Scientist: The target is a DUF5629 domain-containing protein from Gammaproteobacteria, possibly just one domain of it: MTTLATALESSDMLLIDGLHAFDFTFDANGLLIECMDGRDLKRWKFTAEQVAAAIGAGDEWRLNDDQGEHQLVCLSAVSSDDDDDDEDDYDDEAPDLEAPAER

The starting design is an 83-residue minibinder: SRARLELFLRQRAVLKRYVYEIITSVDSEERRAILVYYAGRIMRKVDRRDFRGALRILREMRKYVVNELLYRMARKLIERMAQ

Here is the predicted structure of the unmutated complex.
């Protein structure tokens, strides 16, 4: 029963036509994907209907916009497990800091 | 709550700009591609209100960042969003 919409909600990263998404959002207005090509942003927009019509299984999907067919790969990003992350900010080199040579 | 949503969307837009400028300040195409990967994960965590996860990913990407001021601005903004 997996749909592209369900896969998008559980994904931390997308590839579209082999490009990692800089930003993607999916809501009632559809799916917006932004990637970087060099320093330029590229953008794809799919309606909710186009997302619903996507064909695929698992993490690979094909869907169409007005320009043609695109391949989406839905990925779960690997998060590091930081059991020893203290959250203390020891490398605070903020510009408003005086000379920090005390230690 | 409408005011909270509007604040969130404004802060999200600023964060996205900081992350975009971090990426574009780097001259290596390979390093920019790596930063795009981390940036996308950060934006996703922020949208899920997982600000600790976003900060963790931001820390992981620090070794690829050239502009330390932009890095610190992004970190402070996410910390503020978490409050």
């Amino acid at each position: 029963m997996t749909t592209l919409a369900t896969a998008l909600e559980s994904s931390d990263m997308l590839l579209i036509d082999g490009l990692h998404a800089f930003d993607f959002t999916f809501d009632a207005n559809g799916l917006l994907i932004e990637c970087m090509d060099g320093r330029d942003l590229k953008r794809w927009k799919f309606t909710a209907e186009q997302v619903a019509a996507a064909i695929g299984a698992g993490d690979e999907w094909r869907l169409n916009d007005d320009q043609g067919e695109h391949q989406l790969v839905c990925l779960s990003a690997v998060s590091s497990d930081d059991d020893d992350d203290d959250e203390d900010d020891y490398d605070d080199e903020a510009p408003d800091l005086e000379a920090p040579a005390e230690r | 709550s409408r005011a909270r949503l509007e604040l969130f969307l404004r802060q999200r837009a600023v964060l996205k700009r900081y992350v975009y400028e971090i990426i574009t300040s780097v001259d290596s195409e390979e390093r920019r591609a790596i930063l795009v990967y981390y940036a996308g994960r950060i934006m996703r965590k922020v949208d899920r209100r997982d600000f600790r996860g976003a900060l963790r990913i931001l820390r992981e990407m620090r070794k690829y960042v050239v502009n330390e001021l932009l890095y610190r601005m992004a970190r402070k903004l996410i910390e503020r969003m978490a409050q």

How does it sit?

Colleague: All structures and effects here are expectations from a structure prediction model, and real binding may differ. The binder's first two helices lie against the target's strands, with Val19, Tyr20, Ile23, Val36 and Ala39 gathered around target Phe22. Binder Arg12, Lys16 and Arg48 pair with acidic side chains nearby, while the third and fourth helices meet the target's acidic tail.

Scientist: The first trial combines R41A and R56K. Binder Arg41, in helix 2, grazes target Asp12, Met13 and Ser79, and Arg56, in helix 3, forms a salt bridge with target Asp82. What happens?

Colleague: Predicted affinity decreases, and the model cannot place the binder reliably. Lysine keeps the positive charge while alanine removes it, so R41A may be the costlier change against this acidic target, but the pair doesn't separate them.

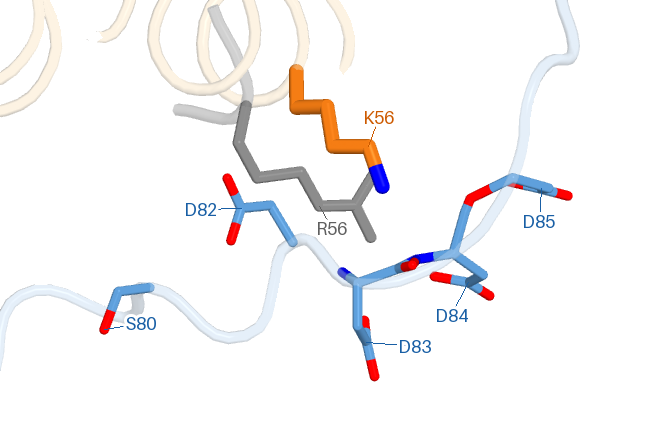
R56K near target Asp82 and its neighbours, with the old side chain gray, the new one orange and target residues blue. Here and below, any dashes link polar atoms that lie close in one sampled model; only those that persist from model to model count as bonds in the text.

Scientist: What about V36W with L69W? Val36, in helix 2, rests against target His20, Phe22 and Met36, and Leu69, in helix 4, against target Pro95.

Colleague: The binder is far less likely to bind, by the model, and its placement is uncertain. Tryptophan may be too bulky for the space valine fills, though L69W could contribute.

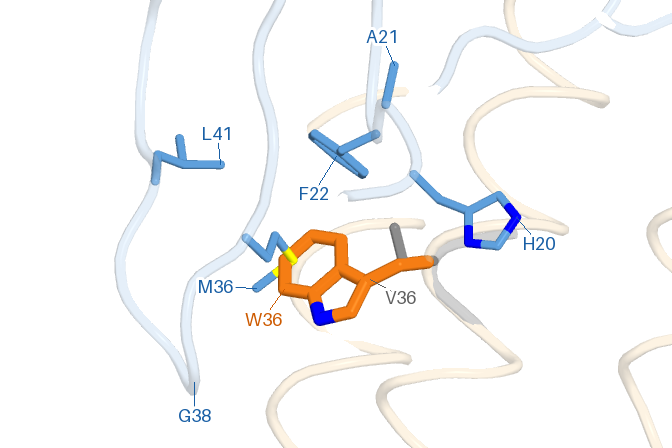
V36W laid onto the earlier pose, near target His20, Phe22 and Met36.

Scientist: Next is V26D, in the loop after helix 1, where valine only brushes target Arg39.

Colleague: That is predicted to be harmless, with no real gain, so the working design remains the starting one. Asp26 makes a backbone hydrogen bond to target Arg39. The position apparently doesn't require a hydrophobic side chain.

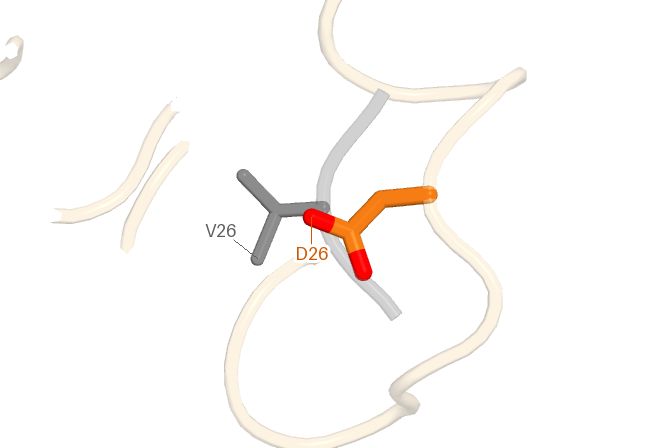
V26D, with no target residue close enough to be drawn.

Scientist: And R56A alone, at the arginine that pairs with target Asp82?

Colleague: Predicted affinity is essentially unchanged, and the substitution isn't kept. Ala56 has no lasting contact, so that salt bridge seems dispensable, perhaps because such an acidic tail is mobile. This adds to the suspicion on R41A earlier.

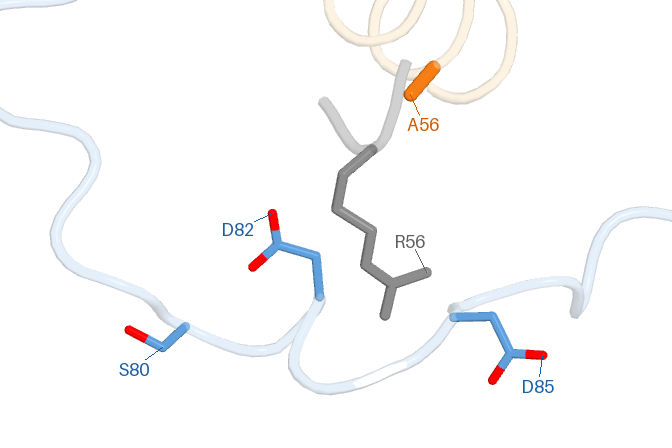
R56A near target Ser80, Asp82 and Asp85.

Scientist: How does R72S fare? Arg72, in helix 4, leans on target Ala94.

Colleague: It is predicted to be neutral, so the working design stands. Ser72 loses the contact, the binder repositions, and its Arg75 no longer pairs with target Asp91. These tail contacts also seem to add little.

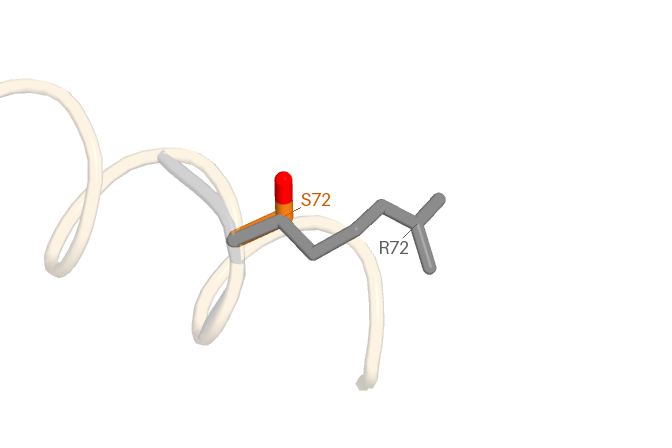
R72S with the old binder laid onto the new pose and no target residue close enough to be drawn.

Scientist: Suppose R72H comes with V36K, replacing that same arginine and the valine against target His20, Phe22 and Met36.

Colleague: The result is a large predicted loss, with no dependable arrangement of the complex. Since position 72 tolerates serine, the likelier cause is lysine bringing a charge into a largely hydrophobic contact, though it isn't tested alone.

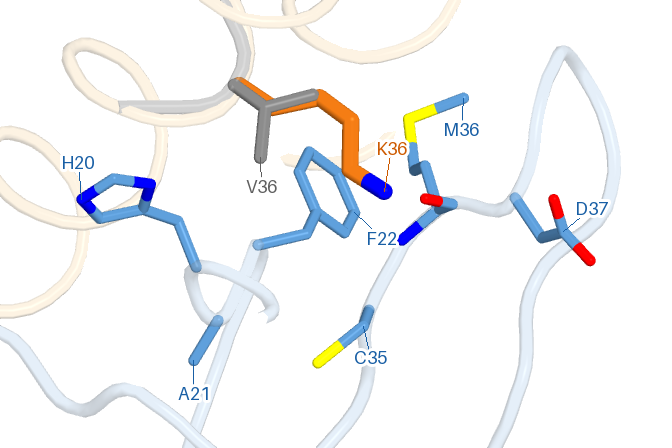
V36K laid onto the earlier pose, near target His20, Phe22 and Met36.

Scientist: Then G40A. Gly40, in helix 2, makes only faint contact with target Asp12, Met13, Ala21 and Phe22.

Colleague: This is predicted to improve binding, and it enters the working design. Ala40 nestles against target Met13 and Phe22 and makes a backbone-to-backbone hydrogen bond with the latter. The binder resettles, bringing Met43 against target Asp23, while Lys16 loses its salt bridge to that aspartate and Ile23 and Ala39 lose some packing. The added methyl probably fills a small gap, and alanine also suits a helix better than glycine.

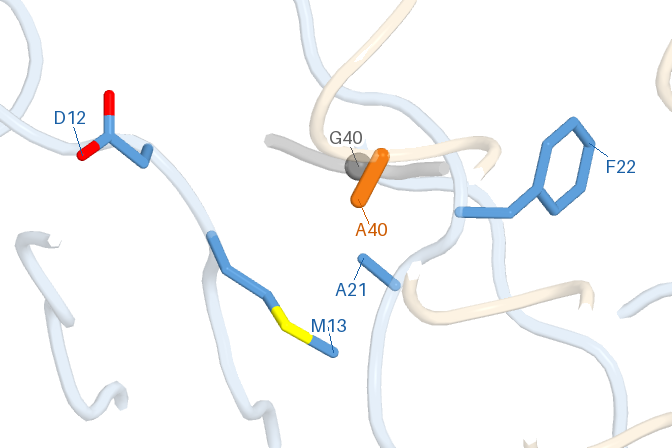
G40A beside target Asp12, Met13, Ala21 and Phe22.

Scientist: What of Y20H with V36T? Tyr20, in helix 1, lies against target Phe22, Met36 and Leu41, and Val36 shares that patch.

Colleague: Predicted affinity decreases sharply, and the model finds no convincing fit. Threonine is about valine's size and histidine is still a ring, but both are more polar, which may weaken the hydrophobic packing. Either could be responsible.

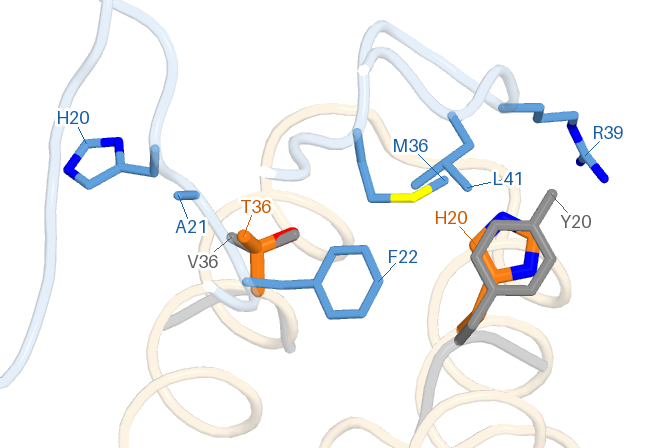
Y20H and V36T around target His20, Phe22, Met36 and Leu41.

Scientist: Now R59L, in helix 3, where the arginine just reaches target Asp89.

Colleague: It is predicted to be harmful. Leu59 makes no persistent contact, although binder Arg32 gains a hydrogen bond to the backbone of target Gly38. The contacts don't explain the loss; weaker general attraction to the acidic target is one possibility.

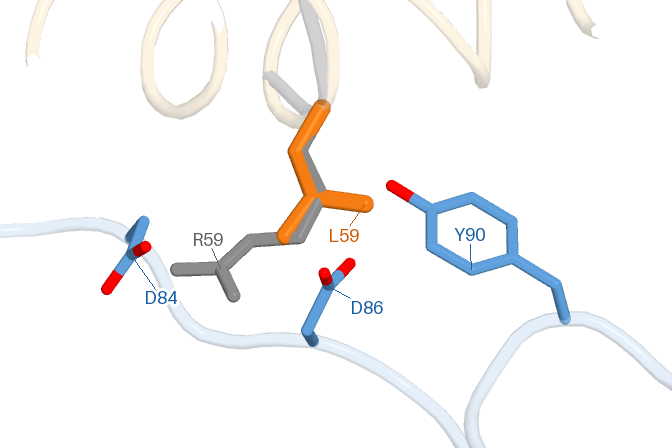
R59L with the old binder laid onto the new pose, near target Asp84, Asp86 and Tyr90.

Scientist: Take R12S with R52Y. Arg12, in helix 1, forms a salt bridge with target Asp23, while Arg52, in helix 3, has no regular partner.

Colleague: Together they are predicted to impair binding severely, leaving the binder's position unresolved. Serine cannot replace that salt bridge, which is a plausible cause, but both substitutions remove positive charge and their effects aren't separated.

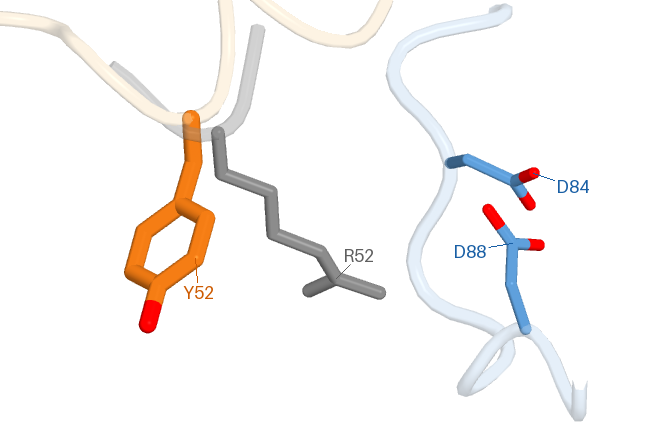
R52Y near target Asp84 and Asp88.

Scientist: And R44I with D47E, both in helix 2? Arg44 hydrogen-bonds to the backbone of target Leu8, Glu9 and Ser11 and lies against target Asp12 and Phe24. Asp47 sits near the like-charged target Asp23.

Colleague: By the model, this variant is much less likely to bind, and no clear docking emerges. Isoleucine's side chain cannot donate those hydrogen bonds, and glutamate could carry the negative charge closer to target Asp23. Both may matter.

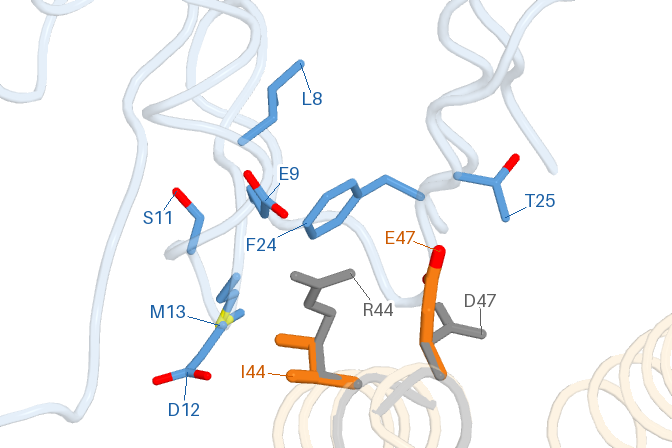
R44I and D47E laid onto the earlier pose, near target Leu8, Glu9, Ser11, Asp12 and Phe24.

Scientist: Another helix 2 pair is E29M with R48K. Glu29 skims target Gly38, and Arg48 has a salt bridge to target Asp12 and a hydrogen bond to the backbone of target Glu9.

Colleague: They bring a steep predicted loss, and the model can't settle on a complex. Lysine keeps the charge but lacks arginine's reach and broad hydrogen-bonding group. That may count here, although E29M could share the blame.

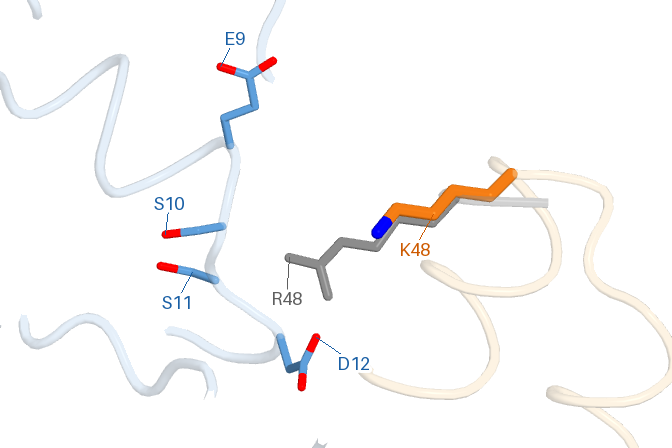
R48K near target Glu9, Ser10, Ser11 and Asp12.

Scientist: What does R48E do by itself, at that arginine beside target Glu9 and Asp12?

Colleague: Predicted affinity decreases greatly, with no trustworthy placement. Glutamate would face acidic residues, probably turning attraction into repulsion. As a single substitution, it shows that the prediction depends on this position.

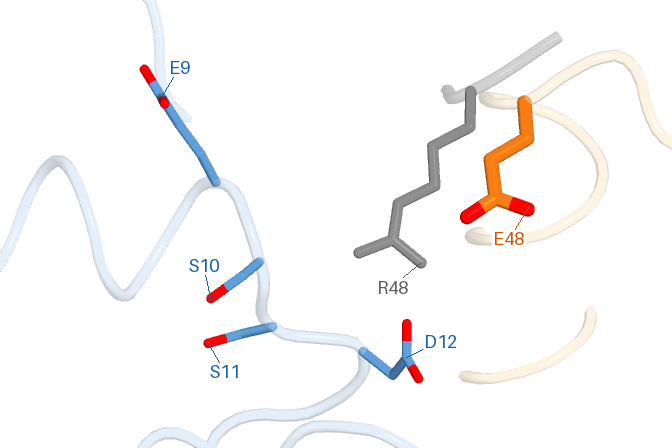
R48E near target Glu9, Ser10, Ser11 and Asp12.

Scientist: And Y20E alone, replacing the ring that covers target Phe22, Met36 and Leu41?

Colleague: It is predicted to be very harmful, and the binding arrangement becomes uncertain. A carboxylate is a poor substitute for a broad ring on nonpolar side chains. The earlier histidine variant fits the same inference, that this spot needs hydrophobic surface.

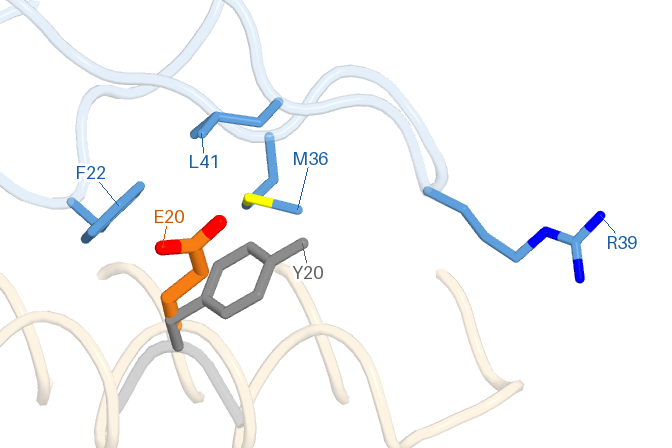
Y20E near target Phe22, Met36, Arg39 and Leu41.

Scientist: Consider A39I, in helix 2. In the working design, Ala39 is only lightly in touch with target Phe22.

Colleague: Here there is a predicted gain, and the substitution is carried forward. Ile39 presses against the ring, probably filling space that alanine leaves open. Binder Ile23 regains target Met36 and Arg32 hydrogen-bonds to the backbone of target Gly38. Some packing is lost in exchange, including that of binder Lys16 and Tyr20 with target Phe22.

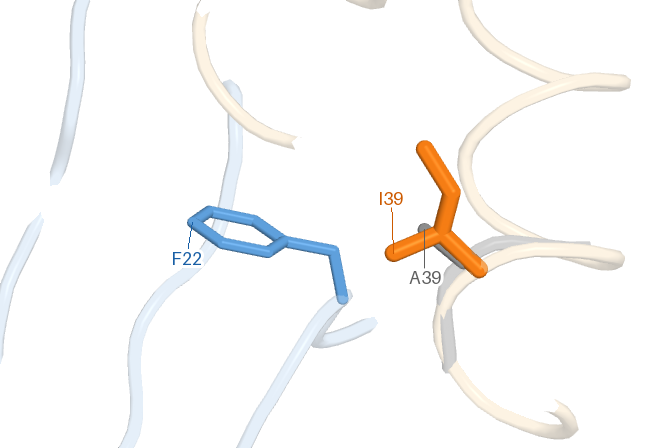
A39I beside target Phe22.

Scientist: How about A33L in helix 2 with K76E in helix 4? Neither original residue keeps contact with the target.

Colleague: The pair is predicted to be helpful, and both join the working design. Leu33 grazes target His20, while Glu76 stays clear of the target. Leucine may extend the packed surface a little, but such a faint contact doesn't explain the gain, and neither substitution can be credited alone.

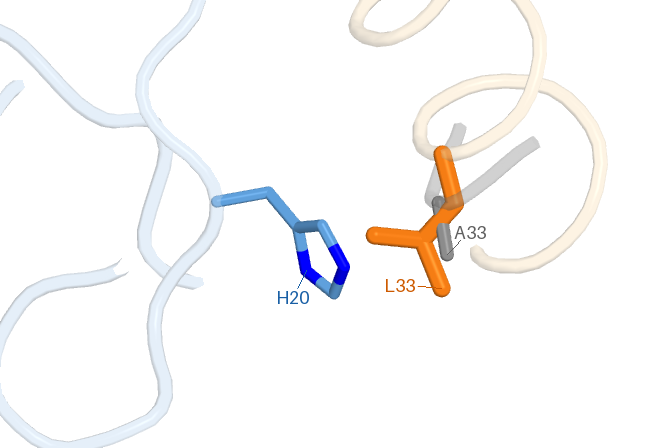
A33L near target His20.

Scientist: What does R48K do without a partner substitution? Arg48 now has its salt bridge to target Asp12.

Colleague: It is predicted to impair binding, though less drastically than when paired with E29M in the earlier working design. Lys48 keeps the salt bridge, and binder Arg59 gains one with target Asp89, so the contacts alone don't account for it. Arginine's shape may matter as well as its charge.

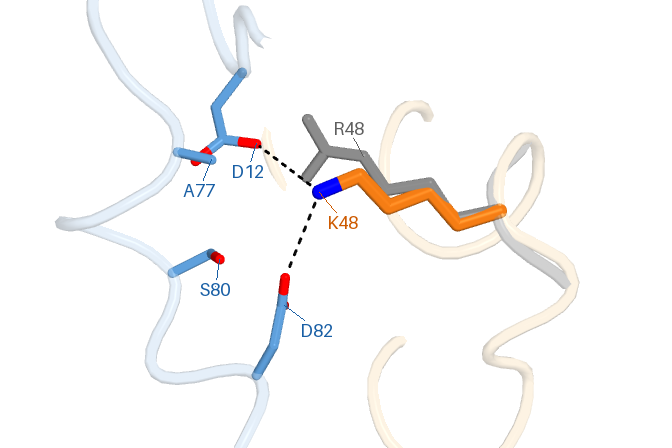
R48K with the old binder laid onto the new pose, near target Asp12, Ala77, Ser80 and Asp82.

Scientist: And V26G, at the loop valine that brushes target Arg39?

Colleague: The model makes this variant far less likely to bind. Gly26 still brushes that arginine, but the binder moves. Its Tyr20 loses target Met36, and Lys16 trades packing against target Asp23 and Glu34 for a salt bridge to the aspartate. Binder Ser25 also gains a backbone hydrogen bond to target Arg39. Since aspartate is tolerated here, the likely trouble is glycine's flexibility loosening the loop.

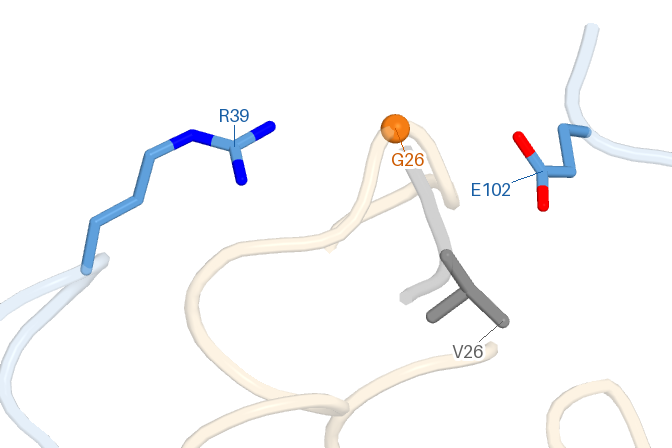
V26G with the old binder laid onto the new pose, near target Arg39 and Glu102.

Scientist: Which design comes out best overall?

Colleague: The one carrying A33L, A39I, G40A and K76E. Its predicted affinity is far higher than at the start, and the model is confident of its interface.

Its sequence is: SRARLELFLRQRAVLKRYVYEIITSVDSEERRLILVYYIARIMRKVDRRDFRGALRILREMRKYVVNELLYRMARELIERMAQ

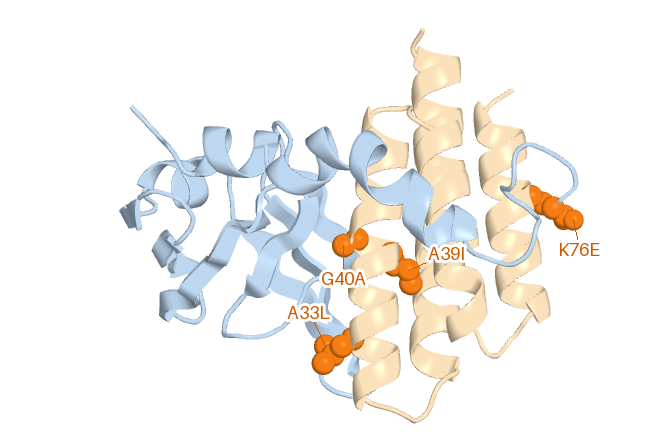
The whole final complex, with the target pale blue, the binder pale orange and side chains that differ from the start as orange spheres.

Scientist: So what does this target want from a binder?

Colleague: The predictions favor close hydrophobic packing around target Phe22 and neighbouring Met13, Met36 and Leu41. On the binder, that means Val19, Ile23, a broad ring at 20, a compact nonpolar residue at 36, isoleucine rather than alanine at 39, and alanine rather than glycine at 40.

Around that patch they favor positive side chains on the binder: Arg48 facing target Asp12, Arg12 facing target Asp23, Lys16 facing target Glu34, and Arg44 reaching the target backbone at Ser11. The evidence is direct for positions 20, 39, 40 and 48. Positions 12, 36 and 44 are changed only in pairs, and 16, 19 and 23 are judged from contacts alone.

The predictions argue against negative charge at binder positions 20 and 48, lysine at 48, leucine at 59, glycine at 26, and probably bulky or polar residues at 36. They give little reason to rely on the tail contacts of binder Arg56 and Arg72, since either can go with almost no predicted cost.